Designing a minibinder against a Bacillales virulence associated protein

The target is a virulence associated protein from Bacillales, or possibly one domain of it.

Target sequence: MNIHSLKNEISQVDGWYHKLIFIVDRNEQFHTRIPLLDDYEKVNVNRVLSEGLISVPKQKYPMYIDELLEKVLKSKENIYILQHNDILFDPVLQTNPVRLLENLSKTYKLIVEWPGRYVDGRLIYAEYGHPEYFVSGDFEGKVYIK

The site combines a helical face, carrying target Asn46, Arg47, Ser50 and Ile54, with an acidic patch at Asp86, Asp90 and Glu132 and loops bearing Phe30 and His84. The binder, 67 residues long, meets it mainly through helix 3.

Starting binder: DEIDEDVDKKAELLFEAAKERGRVSEEDLIEKAEELAKKYGMSEEVMVLYFFRQVKRFMARYGIRFR

Computed backbone of the complex, before any changes:
Amino acid sequence: MNIHSLKNEISQVDGWYHKLIFIVDRNEQFHTRIPLLDDYEKVNVNRVLSEGLISVPKQKYPMYIDELLEKVLKSKENIYILQHNDILFDPVLQTNPVRLLENLSKTYKLIVEWPGRYVDGRLIYAEYGHPEYFVSGDFEGKVYIK
Amino acid sequence: DEIDEDVDKKAELLFEAAKERGRVSEEDLIEKAEELAKKYGMSEEVMVLYFFRQVKRFMARYGIRFR
């Protein structure tokens, strides 16, 4: 869970079946910077999908999400920092956010800034009772607490 | 990048101002999004959706809902 461990995992990520690392902020402070990640290309998922889905009927959203993201994940050699991922949890997308990311990570190298918590082996978004509440305790990839 | 930083800052400010009320005014969200769209020459429709998503980052954290 330290910076040296993260640096080591990044150096090995190309060899993984799911090239996926989740970054979770212990204090849920989404603006905290990790200098190690400064050189990687950043993708604002909220913006990409808001722009891409504007002309898509809502019932067709799940059919286009992968394609829209792949348009900005231009290179299999690059590592991408996926930031601002909140839109993935909107029920209208009819998509499991973790399964989507796992599938993409078979091809692309992804470091995902998780917009929630990691508690007792579970990735958690929002609070129980919220329409976008999501929990996954069965996922691929590595988790780093910053 | 400059656009994303400004949008994120404005979303945080709007959330902080609304936090004491326990809810966020949709009218305020739309007004701010239209200002941002004009400032950066973006579609108002896209910016309204994008700005809503950015504000939701803070609302989901505190369990606050849109009306």

All structures and binding outcomes here come from computer prediction, not measurement. Each candidate is compared with the baseline, the best design so far, and every substitution is in the binder.

1. Problem: In which direction does Arg57→Ile + Ala60→Ser + Arg65→Tyr push binding? Arg57 forms a salt bridge with target Asp86 and lies against Phe30 and His84. Ala60 touches target Tyr125, and Arg65, in a loop, hydrogen-bonds to the target's Gly129 backbone. Solution: Downward, by prediction, so the baseline stands. No reliable bound arrangement emerges. Losing the charge pair may matter, but the three effects cannot be separated.

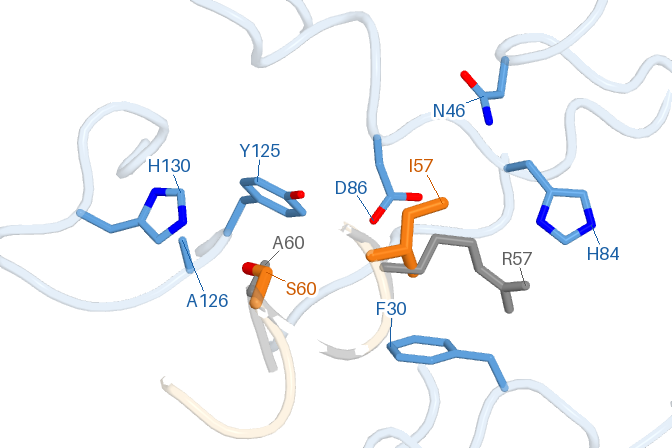
Arg57→Ile and Ala60→Ser near target Phe30, Asp86 and Tyr125, with old side chains gray, new ones orange and target residues blue. Dashes in these pictures mark polar contacts in a single prediction; only those that persist from model to model count as bonds in the text.

2. Problem: Is Tyr50→His + Arg57→Gln + Ala60→Met predicted to bind weaker than the baseline, or stronger? Tyr50 hydrogen-bonds to target Asn44 and rests on Asn46 and Arg47, while Arg57 pairs with target Asp86 and Ala60 meets target Tyr125. Solution: Weaker, the prediction says, and the candidate is dropped. Its placement is too uncertain to read contacts from. A shorter ring, a lost charge or added bulk could each be responsible.

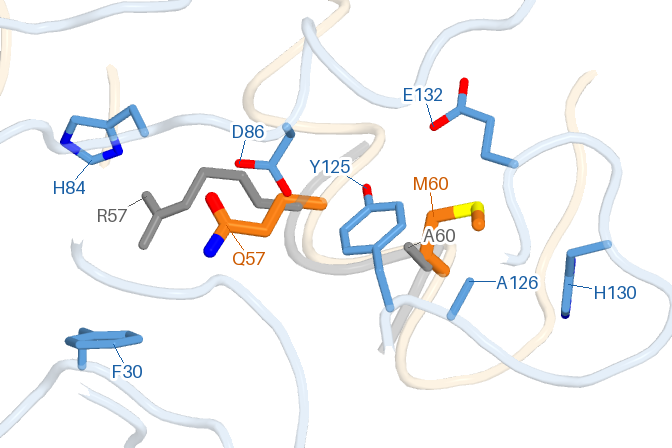
Arg57→Gln and Ala60→Met near target His84, Asp86 and Tyr125.

3. Problem: Would Arg53→Ala be a step backward? Arg53, in helix 3, lies against target Asn46 and Ile87 and makes a salt bridge with Asp90. Solution: No, it is a large predicted step forward and becomes the baseline. Ala53 touches only target Asn46, and binder Arg57 loses its salt bridge too. However, binder Leu49 and Tyr50 now reach target Ser50, and binder Lys56 settles against target Glu132. The long arginine probably keeps the helix from seating closely, at a cost its salt bridge cannot repay.

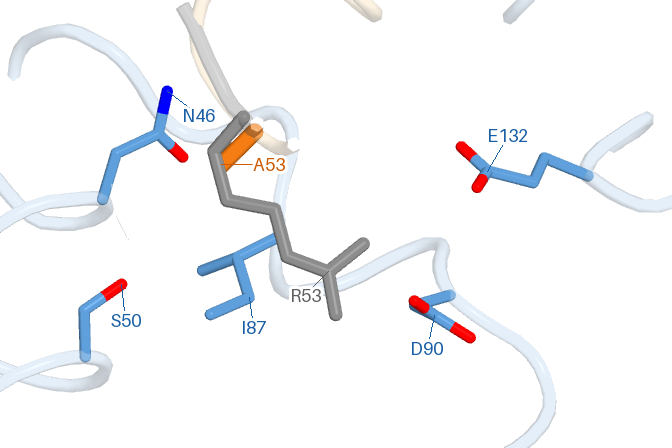
Arg53→Ala near target Asn46, Ile87 and Asp90.

4. Problem: How does Tyr50→Trp + Arg57→Val look for binding? In the new baseline, Tyr50 hydrogen-bonds to target Asn44, and Arg57 to target His84. Solution: Poor; modelled binding deteriorates, and neither is kept. Trp50 still covers target Asn46 and Arg47, and Val57 still meets target Phe30 and Asp86, but both hydrogen bonds vanish. Nonpolar contact seems an inadequate replacement for them.

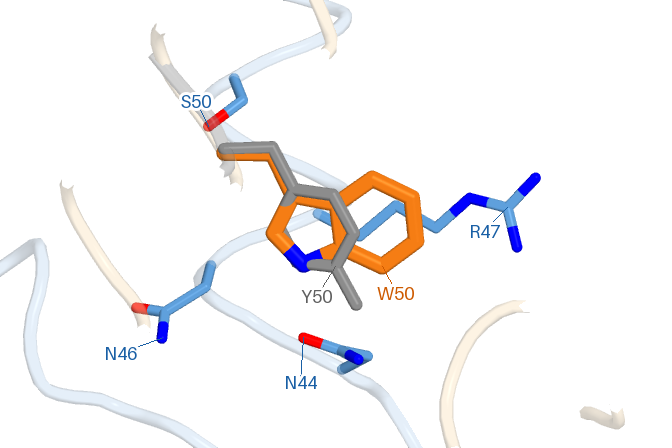
Tyr50→Trp near target Asn44, Asn46 and Arg47.

5. Problem: Would Asp1→Asn + Glu45→Arg + Tyr50→Met count as predicted affinity maturation? Asp1, at the chain's start, has no lasting contact. Glu45, in helix 3, touches target Ile54, and Tyr50 bonds to target Asn44. Solution: No, predicted affinity erodes sharply, and the baseline holds. Asn1 stays free, and Arg45 adds a hydrogen bond to the target's Ile54 backbone. Met50 loses the bond to Asn44, and binder Arg57 trades its bond to target His84 for the Asp86 salt bridge. Removing tyrosine's ring and hydroxyl is a plausible cause, though not an isolated one.

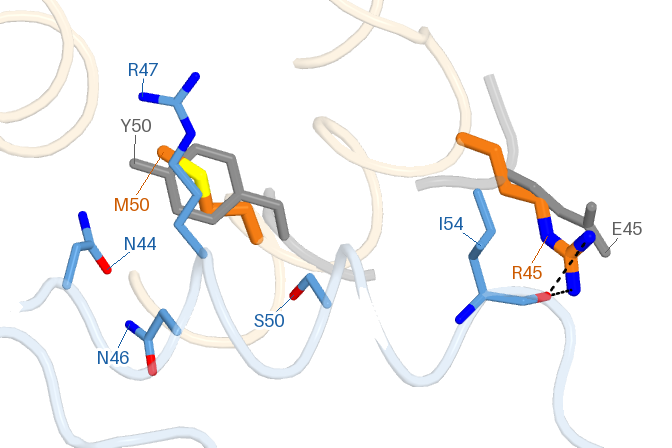
Tyr50→Met and Glu45→Arg near target Asn44, Arg47 and Ile54.

6. Problem: How does Arg57→Leu + Ala60→Arg change expected affinity? Arg57 sits among target Phe30, His84 and Asp86, and Ala60 against target Tyr125 and Ala126. Solution: It lowers computed affinity greatly, so both are discarded. The prediction cannot settle on a complex. Leucine cannot reproduce arginine's polar contacts, and an arginine at 60 may be too long for the space.

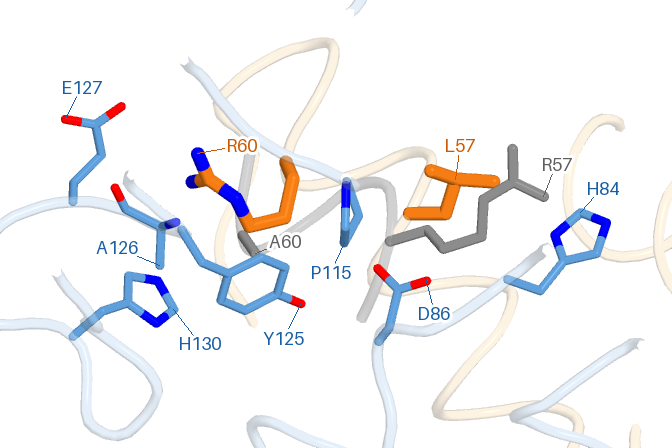
Arg57→Leu and Ala60→Arg near target Asp86, Tyr125 and Ala126.

7. Problem: Which way does Gln54→Thr + Arg57→Lys + Arg61→Lys push binding? All three lie in helix 3. Gln54 hydrogen-bonds to target Asn46, Arg57 to target His84 and Arg61 to the target's Glu28 backbone, and both arginines touch target Phe30. Solution: Downward, as modelled, and the baseline stays. Thr54 only grazes Asn46, and Lys57 retains just target Asp86. Lys61 keeps the backbone bond, but neither lysine meets Phe30. Preserving charge is apparently not enough when reach and shape change.

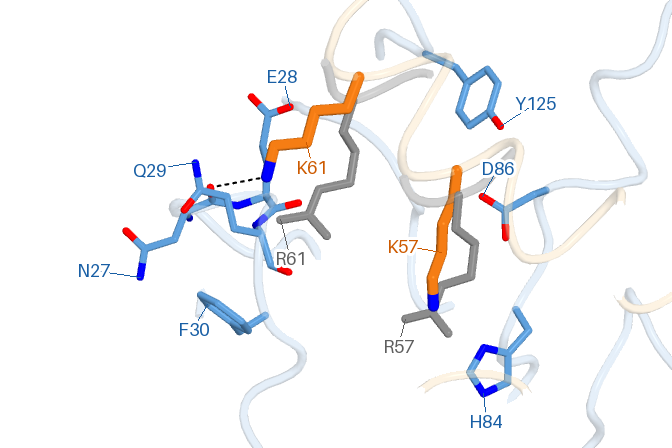
Arg57→Lys and Arg61→Lys near target Glu28, Phe30 and Asp86.

8. Problem: Would the Gln54→Ser variant be expected to bind weaker or stronger? The Gln54 amide hydrogen-bonds to target Asn46. Solution: Weaker, by prediction, so glutamine remains. Ser54 scarcely reaches Asn46. Like threonine, serine is polar but probably too short to span the gap.

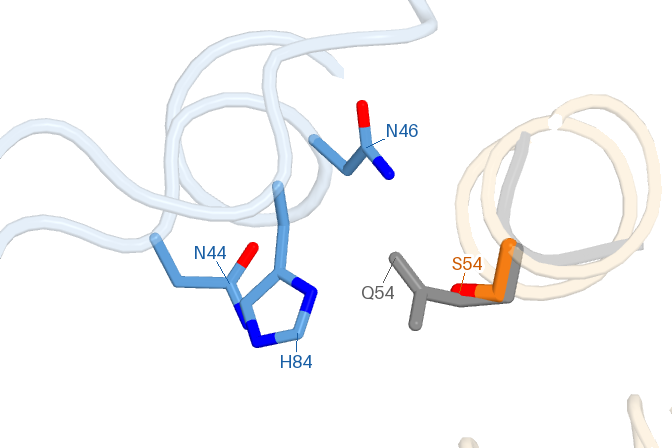
Gln54→Ser near target Asn44, Asn46 and His84.

9. Problem: Would Leu49→Lys set this binder back? Leu49, in helix 3, rests against target Ser50 and Ile54. Solution: No, the prediction is more like standing still, and leucine stays. Lys49 keeps both contacts and hydrogen-bonds to target Tyr61. Its hydrocarbon stem may stand in for leucine, while the new bond perhaps only repays the cost of shielding a charge from water.

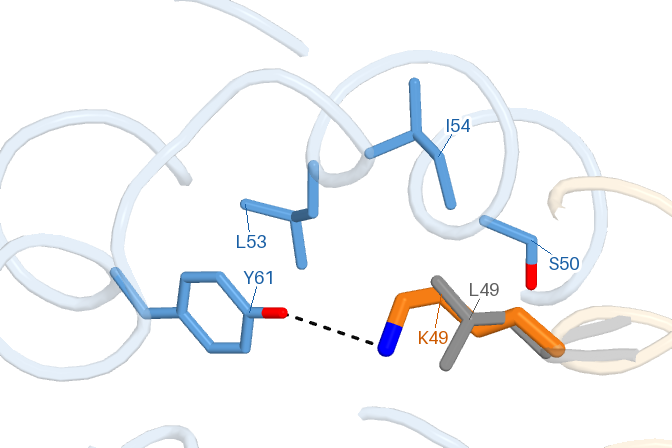
Leu49→Lys near target Ser50, Ile54 and Tyr61.

10. Problem: How does Ile3→Glu + Lys56→Asp + Arg57→Ser look for binding? Ile3, in helix 1, brushes target Arg47. Lys56 forms salt bridges with target Asp90 and Glu132, and Arg57 lies beside target Asp86. Solution: Very poor; predicted binding deteriorates steeply, and the candidate is set aside. No dependable docked structure results. Removing two positive charges and presenting a negative one to the acidic patch is likely repulsive.

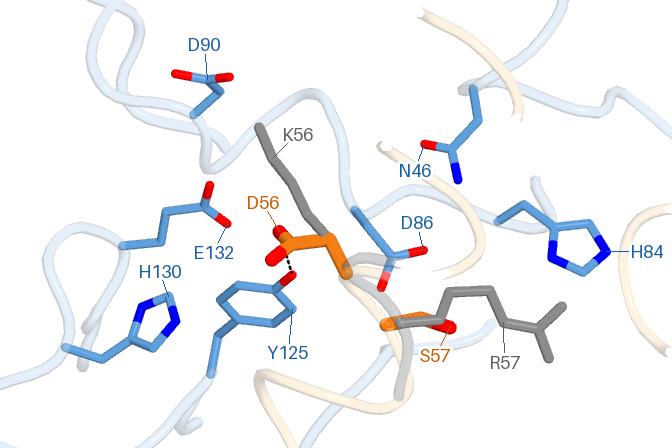
Lys56→Asp and Arg57→Ser near target Asp86, Asp90 and Glu132.

11. Problem: Would Leu49→Met + Arg61→Lys be expected to mature affinity? Leu49 contacts target Ser50 and Ile54, while Arg61 bonds to the target's Glu28 backbone and touches Phe30. Solution: Yes, predicted affinity improves, and both join the baseline. Met49 lies against target Ser50, Leu53 and Tyr61, and Lys61 preserves the arginine's contacts. Flexible methionine may fit this largely nonpolar patch better, although the pair shares the credit.

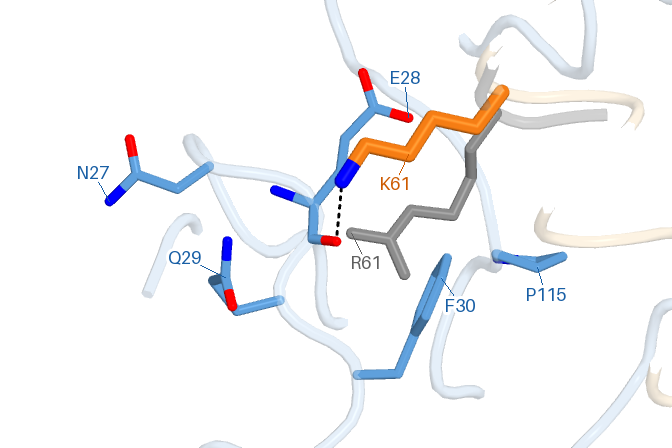
Arg61→Lys near target Asn27, Glu28 and Phe30.

12. Problem: How does Gln54→Ser + Arg57→Lys + Met59→Leu change predicted affinity? Gln54 now hydrogen-bonds to target Asn46 and His84. Arg57 also bonds to His84, and Met59, in helix 3, skims target His130. Solution: It lowers modelled affinity, so none is retained. Lys57 keeps the arginine's contacts and Leu59 has no steady partner, while Ser54 loses its hydrogen bonds. Serine is the likeliest cause, since it is also unfavorable alone in candidate 8.

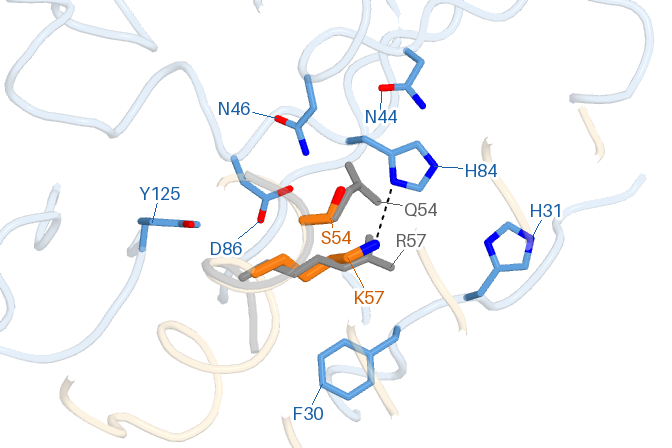
Gln54→Ser and Arg57→Lys near target Asn46, His84 and Asp86.

13. Problem: In which direction does Lys61→Arg + Gly63→Pro + Ile64→Val push binding? Lys61 engages target Glu28 and Phe30. In the following loop, Gly63 has no regular partner and Ile64 grazes target His130. Solution: Nowhere; predicted binding stays put, as does the baseline. Arg61 touches Glu28 without the hydrogen bond, and Pro63 and Val64 make no lasting contact. This edge of the interface appears to tolerate some variation.

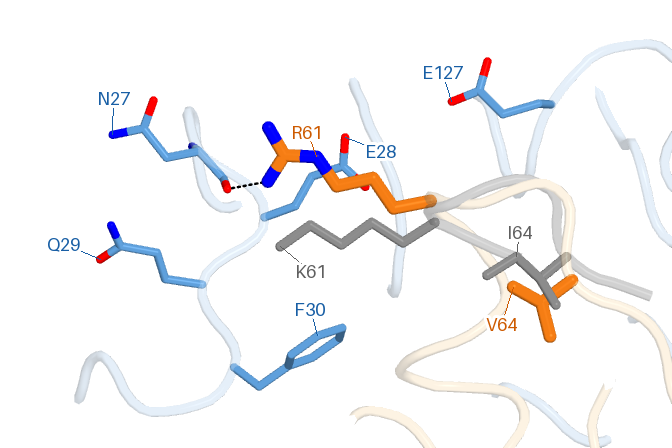
Lys61→Arg and Ile64→Val near target Glu28, Phe30 and Glu127.

14. Problem: Is Asp8→Lys + Glu45→Asn + Gly63→His predicted to bind weaker or stronger? Asp8, in helix 1, only just reaches target His31 and His84. Glu45 touches target Ile54, and Gly63 is free. Solution: Stronger, by prediction, and all three carry forward. Lys8 rests on His31, Asn45 keeps Ile54, and His63 meets target Glu127. Binder Ala53 and Lys56 gain contact with target Ile87, though binder Arg57 loses its bond to His84. Shedding two negative charges may suit this rather acidic site, but no substitution can be singled out.

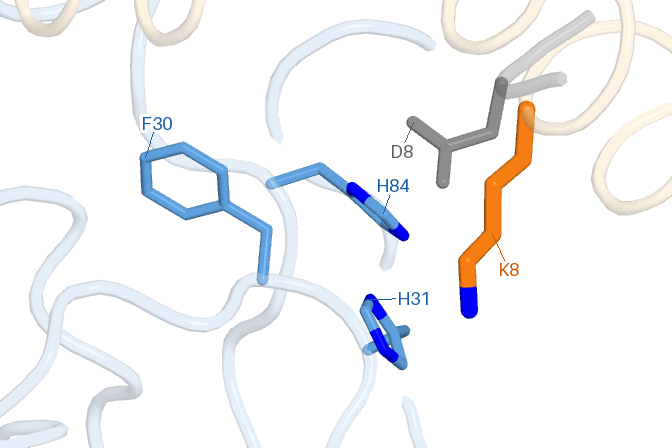
Asp8→Lys near target Phe30, His31 and His84.

15. Problem: Would Ile64→Met be a step backward? Ile64, in the final loop, currently has no persistent target contact. Solution: Yes, predicted binding worsens greatly, and isoleucine stays. Met64 gains a backbone hydrogen bond with target His130, and binder Arg57 regains its bond to target His84. However, binder Ala53 loses its backbone bond to target Asn46 and its contact with Ile87, and binder Lys56 leaves target Asp86. The loop may pull helix 3 out of position, but the contacts hardly explain so large a loss.

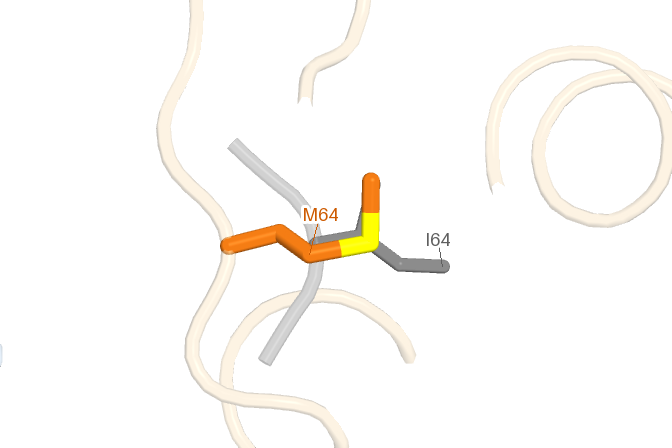
Ile64→Met, with no target residue near enough to be drawn.

16. Problem: How does Lys8→Leu look for binding? Lys8 leans on target His31. Solution: Unremarkable, with computed binding about unchanged, so lysine remains. Leu8 also touches His31, while binder Lys61 loses some contact with target Glu28. A positive charge at position 8 therefore seems unnecessary.

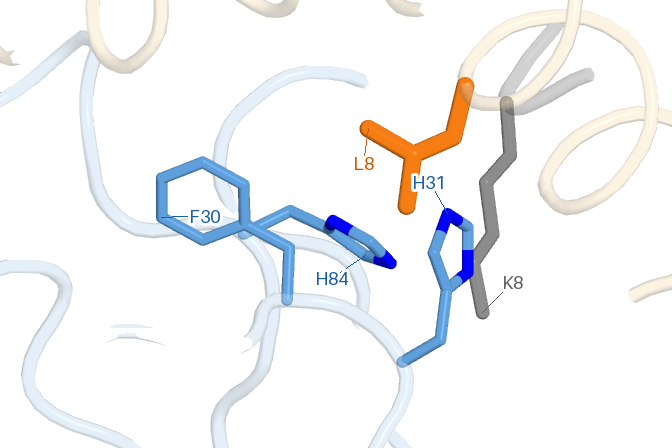
Lys8→Leu near target Phe30, His31 and His84.

17. Problem: Would Ala60→Val be a predicted affinity-maturing change? Ala60, late in helix 3, touches target Ala126. Solution: No, predicted affinity stays flat, and alanine is kept. Val60 additionally reaches target Tyr125 and His130, but binder Arg57, Lys61 and His63 give up contacts with target Asp86, Glu28 and Glu127, respectively. The gains and losses appear to cancel.

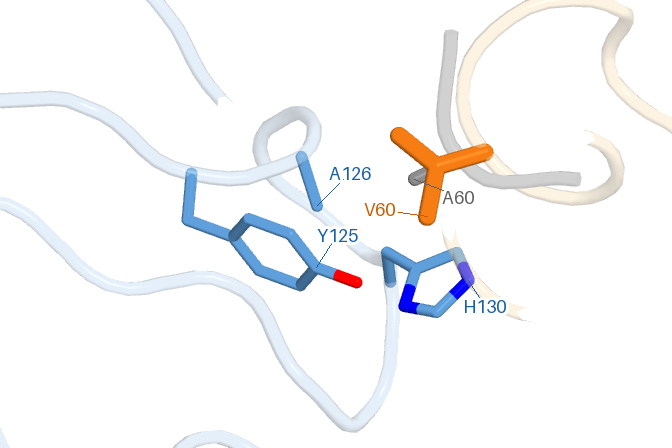
Ala60→Val near target Tyr125, Ala126 and His130.

The best design overall is candidate 14, carrying Asp8→Lys + Glu45→Asn + Leu49→Met + Arg53→Ala + Arg61→Lys + Gly63→His. It is predicted to bind far better than the start, with a confidently modelled interface.

Final binder: DEIDEDVKKKAELLFEAAKERGRVSEEDLIEKAEELAKKYGMSENVMVMYFFAQVKRFMAKYHIRFR

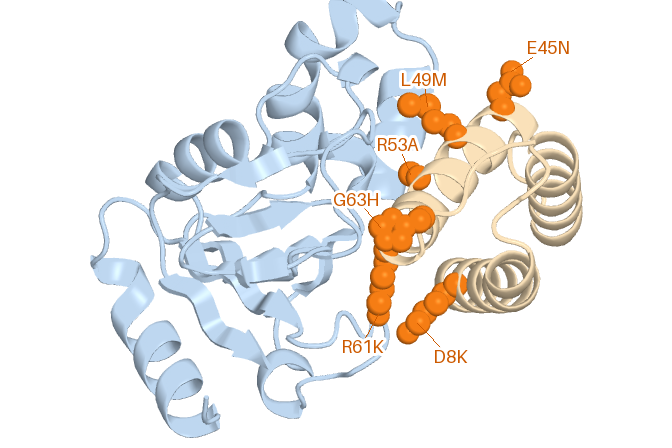
The final complex, with the target pale blue, the binder pale orange and side chains that differ from the start as orange spheres.

What does this target want from a binder? The predictions favor a closely seated helix 3, with small alanine at 53 against target Asn46 and Ile87. Around it, they favor tyrosine at 50 and the long amide of glutamine at 54, hydrogen-bonding to target Asn44, Asn46 and His84. Binder Lys56 and Arg57 supply positive charge to target Asp86, Asp90 and Glu132, although positions 50, 56 and 57 are only ever changed alongside others. Methionine at 49 suits the patch around target Leu53 and Tyr61. Alanine or valine serves at 60, lysine or leucine at 8, and either long basic residue appears acceptable at 61.

The predictions argue against arginine at 53, short side chains at 54 and methionine at 64. Less directly, they also disfavor replacing Tyr50 or Arg57, placing an acid at 56 and adding a long side chain at 60. An extra contact seems worthwhile only when helix 3 keeps its fit.